# Mutational analysis of a minibinder against a general stress protein

The target is the general stress protein FMN-binding split barrel domain-containing protein from the Bacteroidota/Chlorobiota group.

Target sequence: MGAKHIDQMISIARAIMKEADYCFFMTHGESGEINARLMHPFEPDSEFNIWLGASPNSRKVREILHQNKVTLAFINPRSTAYVTLVGTAGLDSTAELKRKYWRSYWSDMYPGGPDTNEYVLIKVAPERIEFMNFANSALPQPYGLKPNGLQRKDGVWIEIESRDAL

Starting binder sequence: SVSEEAKEARRDLVEFIYMNKRLGNVRNPVMAQAFEEVLQFLRQNLDVSAEKAAEIMRLLQKLLDAPEGEEQGVVEEIREVIAS

Predicted starting complex, target first:
């Protein structure tokens, strides 16, 4: 029962993220601020890692190399739904992965194609997900605007039942 | 060689173009033609300056915001920047 409930929560989060399509990718700035920009991630992989394409010389890459904790925000205004994901970002230059995680229109951004050294992957390993789907009440919402939450621990998801009460 | 600032500005302009196309903001054939002309220019000019890329982005936004019937004037401004 708990595993089926967790799978349902993950499916809801994946659907919200898919419908949002874009996310704000938030990093720690050099002066202690949070910097955000819109990015077009791939759908989460089977372990819920989030893959994004970037230039290795971009500010966002410089910032994650300094402080690798990141937050992603997915907003779907059609269903009044959102997902926030907190995780750890790293770079991946593996040629096979760069070809796998490639959008054809990116040849206009990266003229050398996916093998260019001006293209790198960002991998976000998830640690915590919070989500709200106001238009879909398949999950209990005992206190109005409290989000549903999941934490990644030892390779498994654990429901966060009272986080906003703390 | 082309500066990292110019490369970044060019990539930002390409992303702006594709994001607006995916969001449905390119609403009519006049806009669509202008957006395609900019893409062709960028494909042919990998060394576009950051200043020119930023000006083109400003003009594409001006085009998206243009009142009905005023789009062609903005298209002509875009074409002038591309040609300069």
């Amino acid at each position: 029962m708990g595993a089926k409930h967790i799978d349902q929560m993950i499916s809801i989060a994946r659907a919200i993220m898919k419908e949002a399509d874009y996310c704000f990718f938030m990093t720690h700035g050099e002066s202690g601020e949070i910097n955000a920009r819109l990015m077009h991630p791939f759908e989460p992989d089977s372990e819920f890692n989030i893959w994004l394409g970037a230039s290795p010389n971009s500010r966002k890459v410089r910032e994650i190399l300094h402080q690798n904790k990141v937050t992603l925000a997915f907003i779907n205004p059609r269903s009044t739904a959102y997902v926030t994901l907190v995780g750890t970002a790293g770079l991946d230059s593996t040629a096979e992965l760069k070809r796998k995680y490639w959008r054809s229109y990116w040849s206009d951004m990266y003229p050398g194609g996916p093998d260019t050294n001006e293209y790198v992957l960002i991998k976000v390993a998830p640690e915590r997900i919070e989500f709200m789907n106001f238009a879909n009440s398949a999950l209990p919402q005992p206190y109005g605007l409290k989000p549903n939450g999941l934490q990644r621990k030892d390779g498994v998801w654990i429901e966060i039942e009272s986080r906003d009460a703390l | 060689s082309v500066s990292e600032e110019a490369k970044e500005a060019r990539r930002d302009l390409v992303e702006f173009i594709y994001m607006n196309k995916r969001l449905g903001n390119v609403r009519n054939p006049v806009m669509a033609q202008a957006f395609e002309e900019v893409l062709q220019f960028l494909r042919q000019n990998l060394d576009v300056s950051a200043e020119k890329a930023a000006e083109i982005m400003r003009l594409l936004q001006k085009l998206l915001d243009a009142p009905e019937g005023e789009e062609q004037g903005v298209v002509e401004e875009i074409r002038e920047v591309i040609a300069s």

All structures and binding effects below are computed rather than measured, and experiments could show something different.

## Helix 1 and the supporting scaffold

The first mutant changes binder Glu4 to His and Val14 to Thr, and is predicted to bind the target far less avidly than the starting design. His4 still rests against target Asn57, and Thr14 against target Asp108 and Met109. Binder Arg11 shifts its hydrogen bond from target Ser55 to the Met109 backbone. A polar hydroxyl may be unwelcome beside methionine, but the effects of the two mutations cannot be separated.

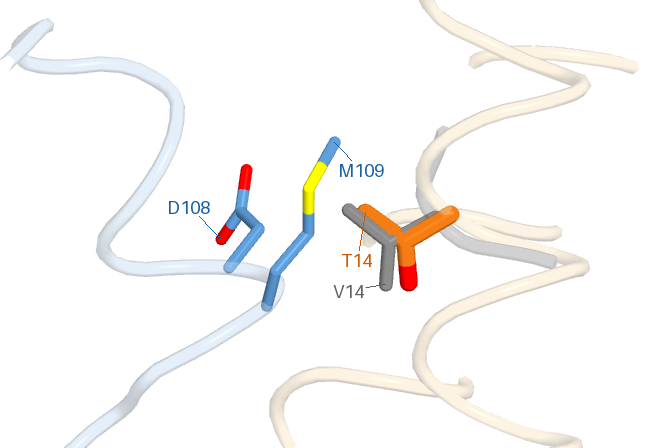
Binder Val14 to Thr beside target Asp108 and Met109, with the old side chain gray, the new one orange and target residues blue. The close-ups each come from a single predicted structure, whose polar contacts are dashed; the text goes by what most predictions agree on, which may be fewer bonds.

With Glu4 to Ala, Tyr18 to Trp, Arg22 to Lys and Arg43 to Met in the binder, predicted binding is weaker than for the starting design. Trp18 preserves the tyrosine's contacts with target Tyr105 and Asp108, and binder Glu8 takes over the contact with target Asn57 that Ala4 gives up. However, position 22 loses its salt bridge to target Asp21, and position 43 its bridge to Asp108. Depriving these aspartates of their positive partners is a plausible cost.

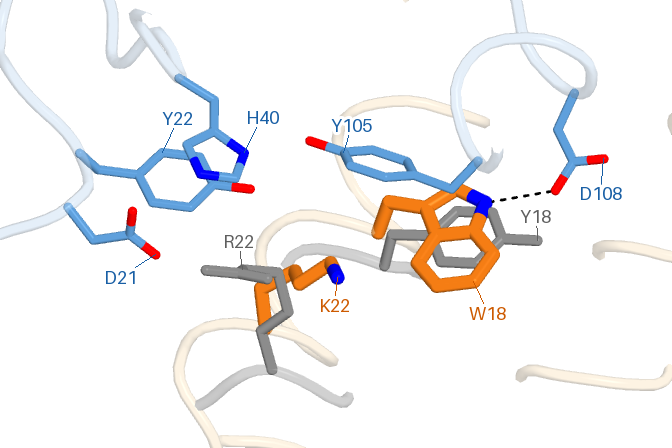
Binder Arg22 to Lys and Tyr18 to Trp, with target Asp21, Tyr22, His40, Tyr105 and Asp108.

The computed outcome of binder Ala9 to Lys, Val48 to Pro, Ile56 to Leu and Ile82 to Met is a loss of target engagement relative to the starting design. None of these positions touches the target consistently, before or after, so the contacts do not explain the result.

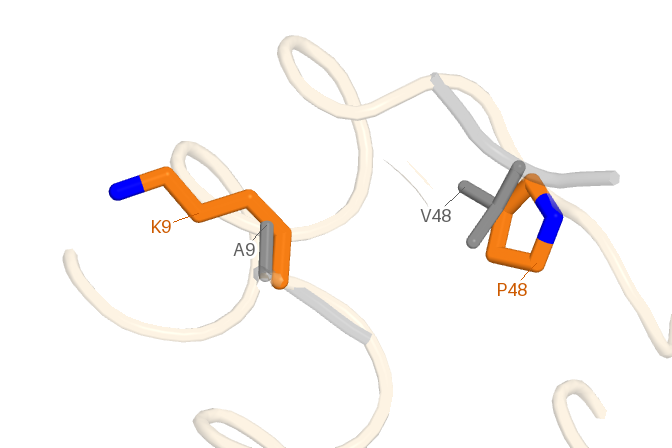
Binder Ala9 to Lys and Val48 to Pro, with no target residue close enough to draw.

## The face toward target Tyr22 and Met109

Provided the binder carries Glu15 to Arg and Arg22 to Trp, its hold is expected to loosen relative to the starting design. Glu15 lies against target Met109, whereas Arg15 leaves that contact and brings a positive charge near target Lys60. Trp22 contacts target Asp21, Tyr22 and Leu38 and hydrogen bonds to the Ala20 backbone, but cannot form the salt bridge. Repulsion and the lost charge pair may outweigh the new packing.

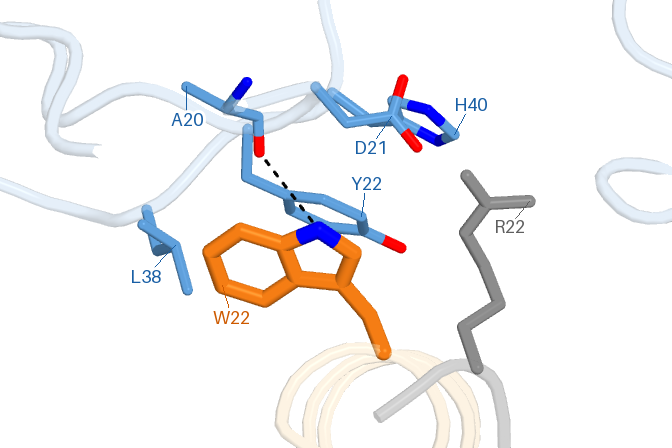
Binder Arg22 to Trp among target Ala20, Asp21, Tyr22, Leu38 and His40.

A mutant combining Glu4 to His, Val14 to Ile, Arg22 to Tyr and Leu39 to Ile is expected to bind much less avidly than the starting design. Binder Ile14 and Ile39 make much the same contacts as their predecessors, while His4 loses target Asn57. Tyr22 of the binder sits against target Tyr22, His40 and Tyr105 but offers Asp21 no countercharge, which may account for part of the loss.

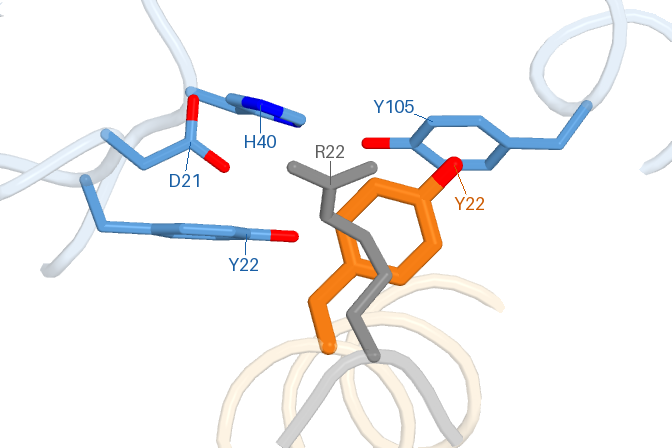
Binder Arg22 to Tyr, with target Asp21, Tyr22, His40 and Tyr105.

With binder Arg10 to Trp and Glu15 to Val in place, modelled binding is far weaker than for the starting design. Originally, Arg10 hydrogen bonds to the backbone of target Asp108 and Glu15 contacts target Met109. The mutant cannot be placed reliably on the target, so disruption of those contacts is only a possible explanation.

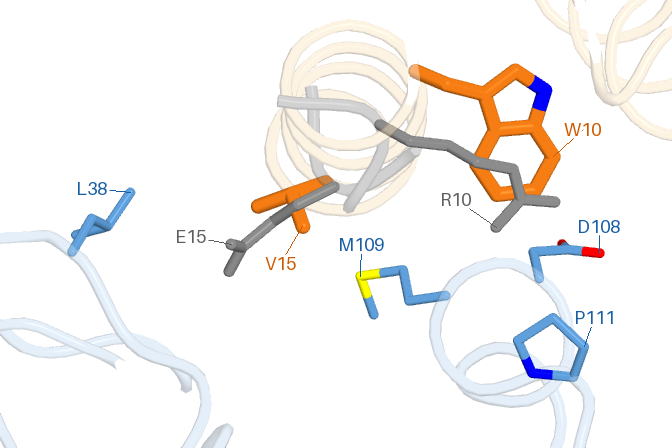
Binder Arg10 to Trp and Glu15 to Val, with target Leu38, Asp108, Met109 and Pro111.

## Around target Asp108 and Pro111

The predicted result of binder Val14 to Thr, Tyr18 to Phe, Leu39 to Ile and Leu46 to Met is a large loss of engagement against the starting design. Phe18 retains target Tyr105 but, lacking the hydroxyl, loses the hydrogen bond to target Asp108, along with its packing there. Ile39 no longer grazes Asp108, while Thr14 and Met46 keep their partners. Binder Glu15 gains a hydrogen bond to target Tyr105, and binder Arg11 loses its bond to target Ser55. Poorer coverage of Asp108 is one plausible cause.

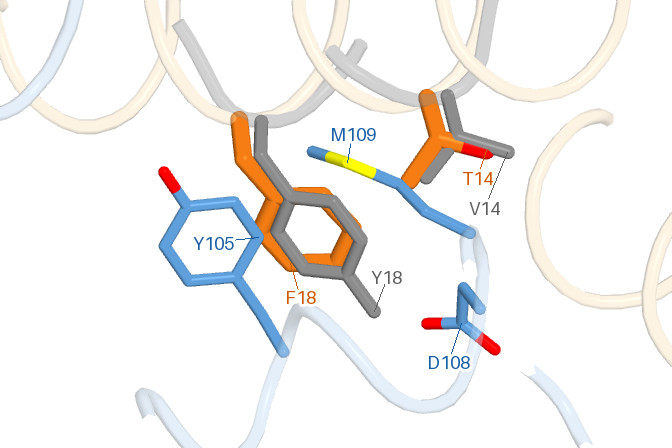
Binder Tyr18 to Phe and Val14 to Thr beside target Tyr105, Asp108 and Met109.

If binder Arg43 to Ser and Leu46 to Glu are present, the hold is predicted to be much looser than that of the starting design. The short, neutral Ser43 only brushes target Asp108, where arginine forms a salt bridge, and binder Tyr18 also stops packing against that aspartate. Glu46 abandons the leucine's nonpolar contact with target Pro111. Either mutation could contribute.

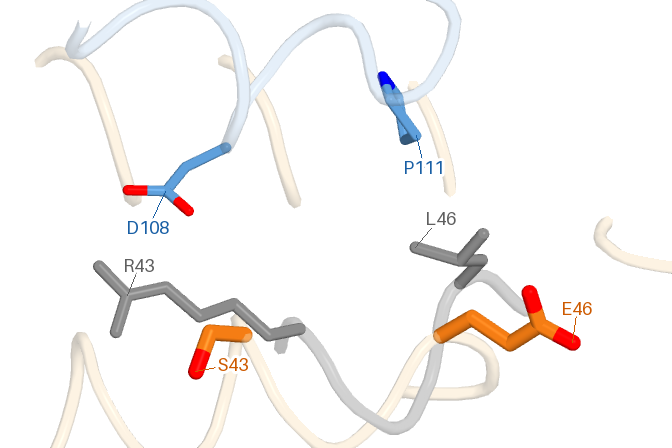
Binder Arg43 to Ser and Leu46 to Glu, with target Asp108 and Pro111.

## Helix 1 and positions away from the target

The mutant with Leu13 to Ala and Glu80 to Ala is predicted to bind more avidly than the starting design, and becomes the best design so far. Neither binder position has a lasting contact with the target in either form. Alanine favors helices and might help helices 1 and 4 hold their shape, although the contacts offer no evidence for this. Both mutations are carried forward.

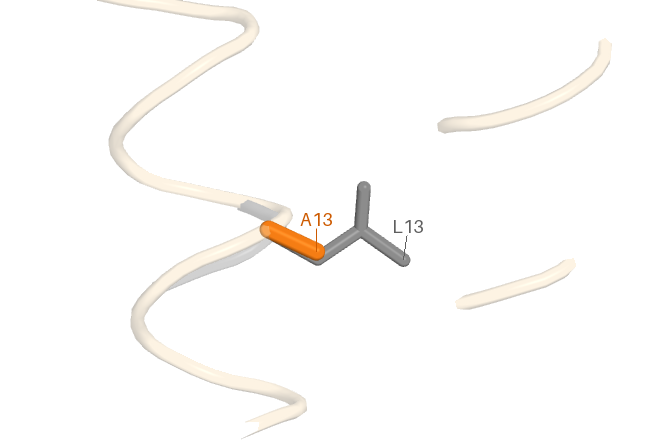
Binder Leu13 to Ala, with no target residue within drawing range.

With binder Lys7 to Tyr alone, predicted binding is far weaker than for the best design so far. Lys7 forms a salt bridge with target Glu118, whereas the neutral tyrosine finds no stable partner. Since nothing else is mutated, the result suggests that this part of the target depends on a complementary charge that an aromatic ring cannot replace.

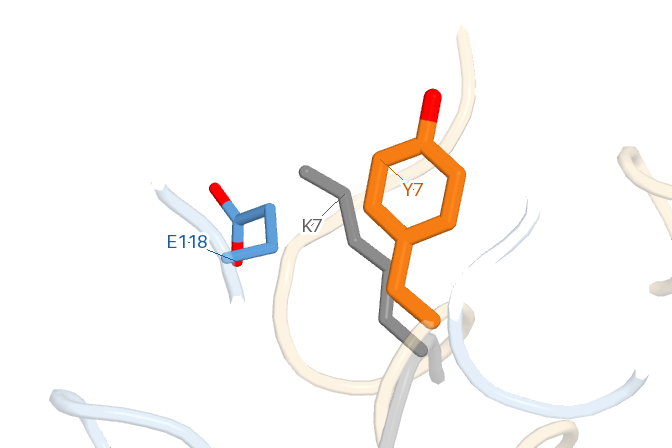
Binder Lys7 to Tyr near target Glu118.

The modelled effect of binder Val14 to Ala is a loss of engagement compared with the best design so far. Alanine still touches target Asp108 and Met109, so the partners are unchanged. Its lone methyl group probably fills the space against them less completely than the branched valine does.

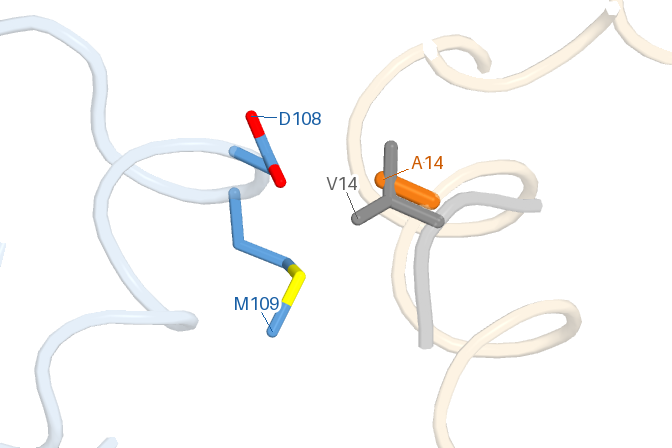
Binder Val14 to Ala against target Asp108 and Met109.

When Ile56 to Leu is the only mutation, the binder's hold is expected to stay about level with that of the best design so far, and the mutation is not kept. Neither isomer engages the target from this site in helix 3. The loss in the earlier mutant containing Leu56 therefore probably involves its other mutations, although the backgrounds differ.

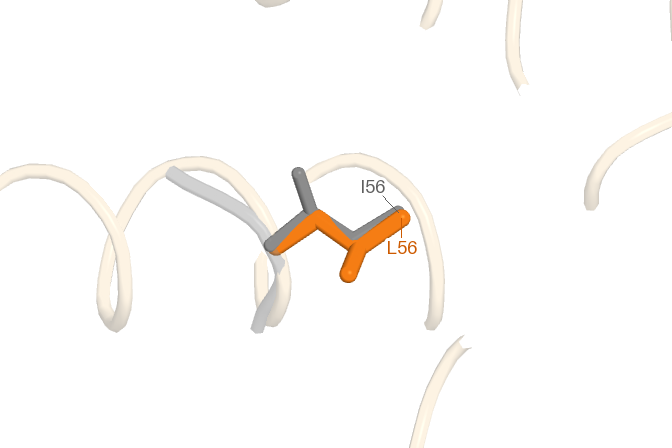
Binder Ile56 to Leu, with no target residue near enough to show.

The mutant bearing Asn20 to His, Met57 to Gln, Glu71 to Gln and Ile82 to Met is expected to bind more avidly than the best design so far, and all four mutations are carried forward. None of these binder positions makes a persistent target contact before or after, leaving the gain unexplained. Met82 also occurs in an earlier unfavorable combination, a reminder that a group's outcome says little about any one member.

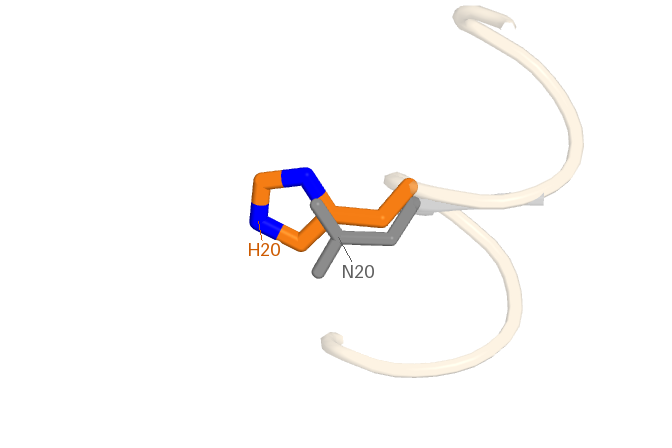
Binder Asn20 to His, with no target residue close enough to appear.

## Around target Tyr22 and Tyr105

With binder Leu23 to Gln in place, computed binding is stronger than for the best design so far, and the mutation is kept. Leu23 rests against target Tyr22, which Gln23 only skims. Binder Glu15 now packs against that tyrosine and hydrogen bonds to both it and target Tyr105. Meanwhile, binder Arg22 loses contact with target Tyr22, and binder Glu4 loses a hydrogen bond to target Asn57. The benefit may be indirect, with looser packing at position 23 letting Glu15 engage the tyrosine hydroxyls.

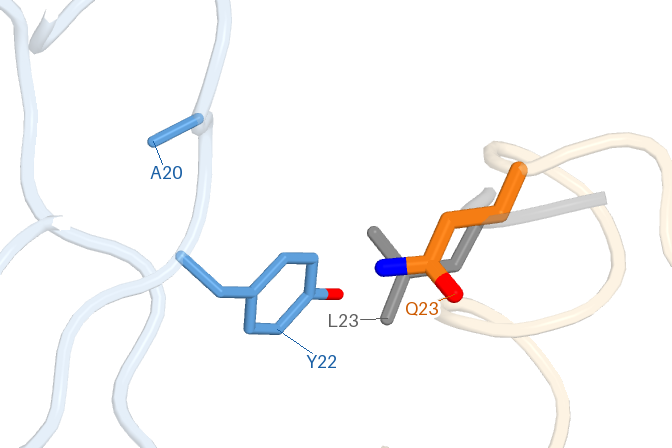
Binder Leu23 to Gln beside target Ala20 and Tyr22.

The predicted outcome of binder Glu15 to Asp and Tyr18 to Met is a large loss of engagement relative to the best design so far. Asp15 keeps the charge and the contact with target Met109, but loses target Tyr22 and Tyr105, presumably because it is too short. Met18 still meets Tyr105 but neither packs against nor hydrogen bonds to target Asp108. Renewed contact between binder Arg22 and target Tyr22 apparently does not compensate.

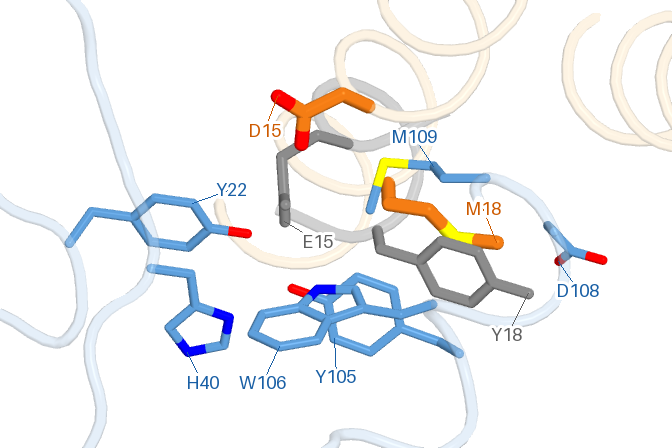
Binder Glu15 to Asp and Tyr18 to Met, with target residues including Tyr22, Tyr105, Asp108 and Met109.

## The face toward target Lys60 and Glu118

Provided Glu8 to Phe and Glu15 to Arg are present, the binder's hold is predicted to loosen greatly against the best design so far. Phe8 exchanges a salt bridge to target Lys60 for packing against target Ser55, Asn57 and Ser58, while binder Glu4 loses Asn57. Arg15 keeps target Met109 but loses both target tyrosines. These sites appear to prefer carboxylates to larger side chains, though neither mutation is tested alone.

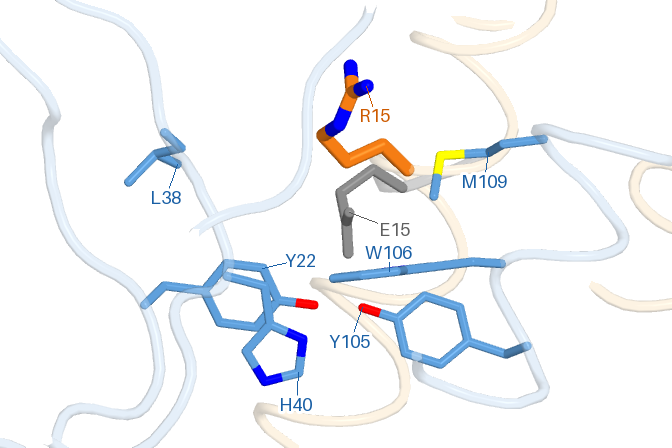
Binder Glu15 to Arg among target Tyr22, Leu38, His40, Tyr105, Trp106 and Met109.

The mutant with Arg11 to Pro and Arg43 to His is expected to bind far less avidly than the best design so far. In that design, binder Arg11 lies against target Met109 and Tyr110, hydrogen bonds to the Met109 backbone and pairs with Glu118, while binder Arg43 pairs with target Asp108. No dependable bound structure emerges for the mutant. Proline may distort helix 1, and the shorter, mostly neutral histidine is probably a poor partner for aspartate.

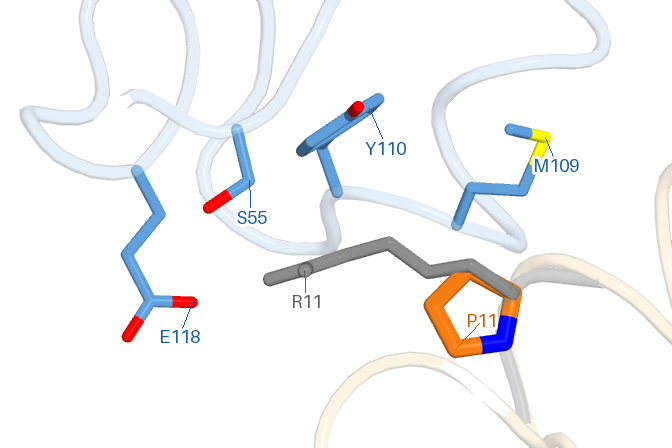
Binder Arg11 to Pro, laid onto the earlier design's pose, with target Ser55, Met109, Tyr110 and Glu118.

With binder Lys7 to Leu and Glu8 to Arg in place, predicted binding is far weaker than for the best design so far. The respective salt bridges to target Glu118 and Lys60 disappear, and neither new side chain settles on the target. Binder Arg11 also loses its hydrogen bond to target Met109, and binder Glu15 loses target Tyr22. Removing one charge and reversing its neighbor may unsettle contacts further along the helix.

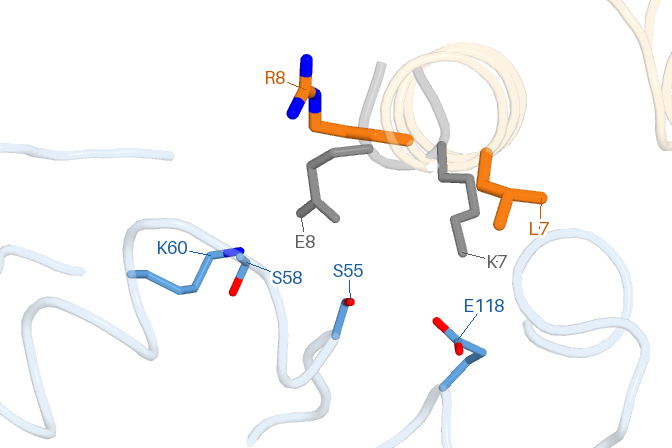
Binder Glu8 to Arg and Lys7 to Leu, with target Ser55, Ser58, Lys60 and Glu118.

## The interface as a whole

The best design overall carries Leu13 to Ala, Asn20 to His, Leu23 to Gln, Met57 to Gln, Glu71 to Gln, Glu80 to Ala and Ile82 to Met. It is predicted to bind far better than the starting design, and its interface is modelled with confidence.

Final binder sequence: SVSEEAKEARRDAVEFIYMHKRQGNVRNPVMAQAFEEVLQFLRQNLDVSAEKAAEIQRLLQKLLDAPEGEQQGVVEEIRAVMAS

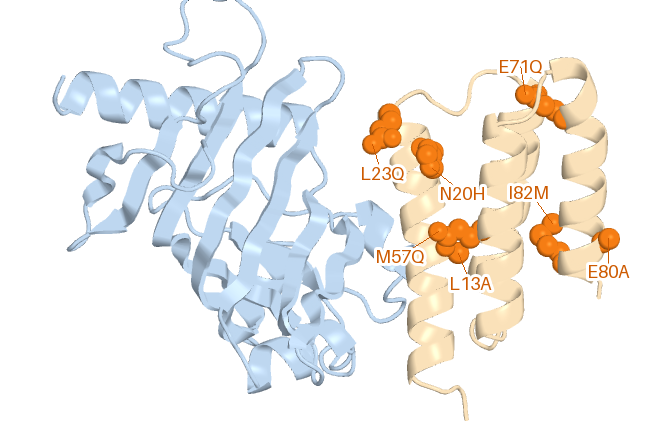
The final complex, with the target pale blue, the binder pale orange and side chains that differ from the start as orange spheres.

The predictions favor a binder whose helix 1, supported by helix 2, matches the target's charges. Positive side chains at binder positions 7 and 11 meet target Glu118, binder Arg22 meets target Asp21, and binder Arg43 meets target Asp108, while a negative side chain at position 8 meets target Lys60. Of these positions, only Lys7 is tested alone.

Along the middle of helix 1, the models favor valine's bulk at position 14, a glutamate at 15 long enough to reach target Tyr22 and Tyr105, and an aromatic hydrogen bond donor at 18 for target Tyr105 and Asp108. Binder Arg10 and Leu39 also contact Asp108, and nonpolar binder Met19 and Leu46 cover target Leu38 and Pro111, respectively. At position 23, glutamine is preferred to leucine.

The predictions disfavor mutants that trade salt bridges for aromatic or nonpolar side chains, put positive charge near target Lys60, shorten binder position 14 or 15, or place proline at position 11. All the predicted gains come from mutations at the edge of the interface or away from it, with the main contact residues retained.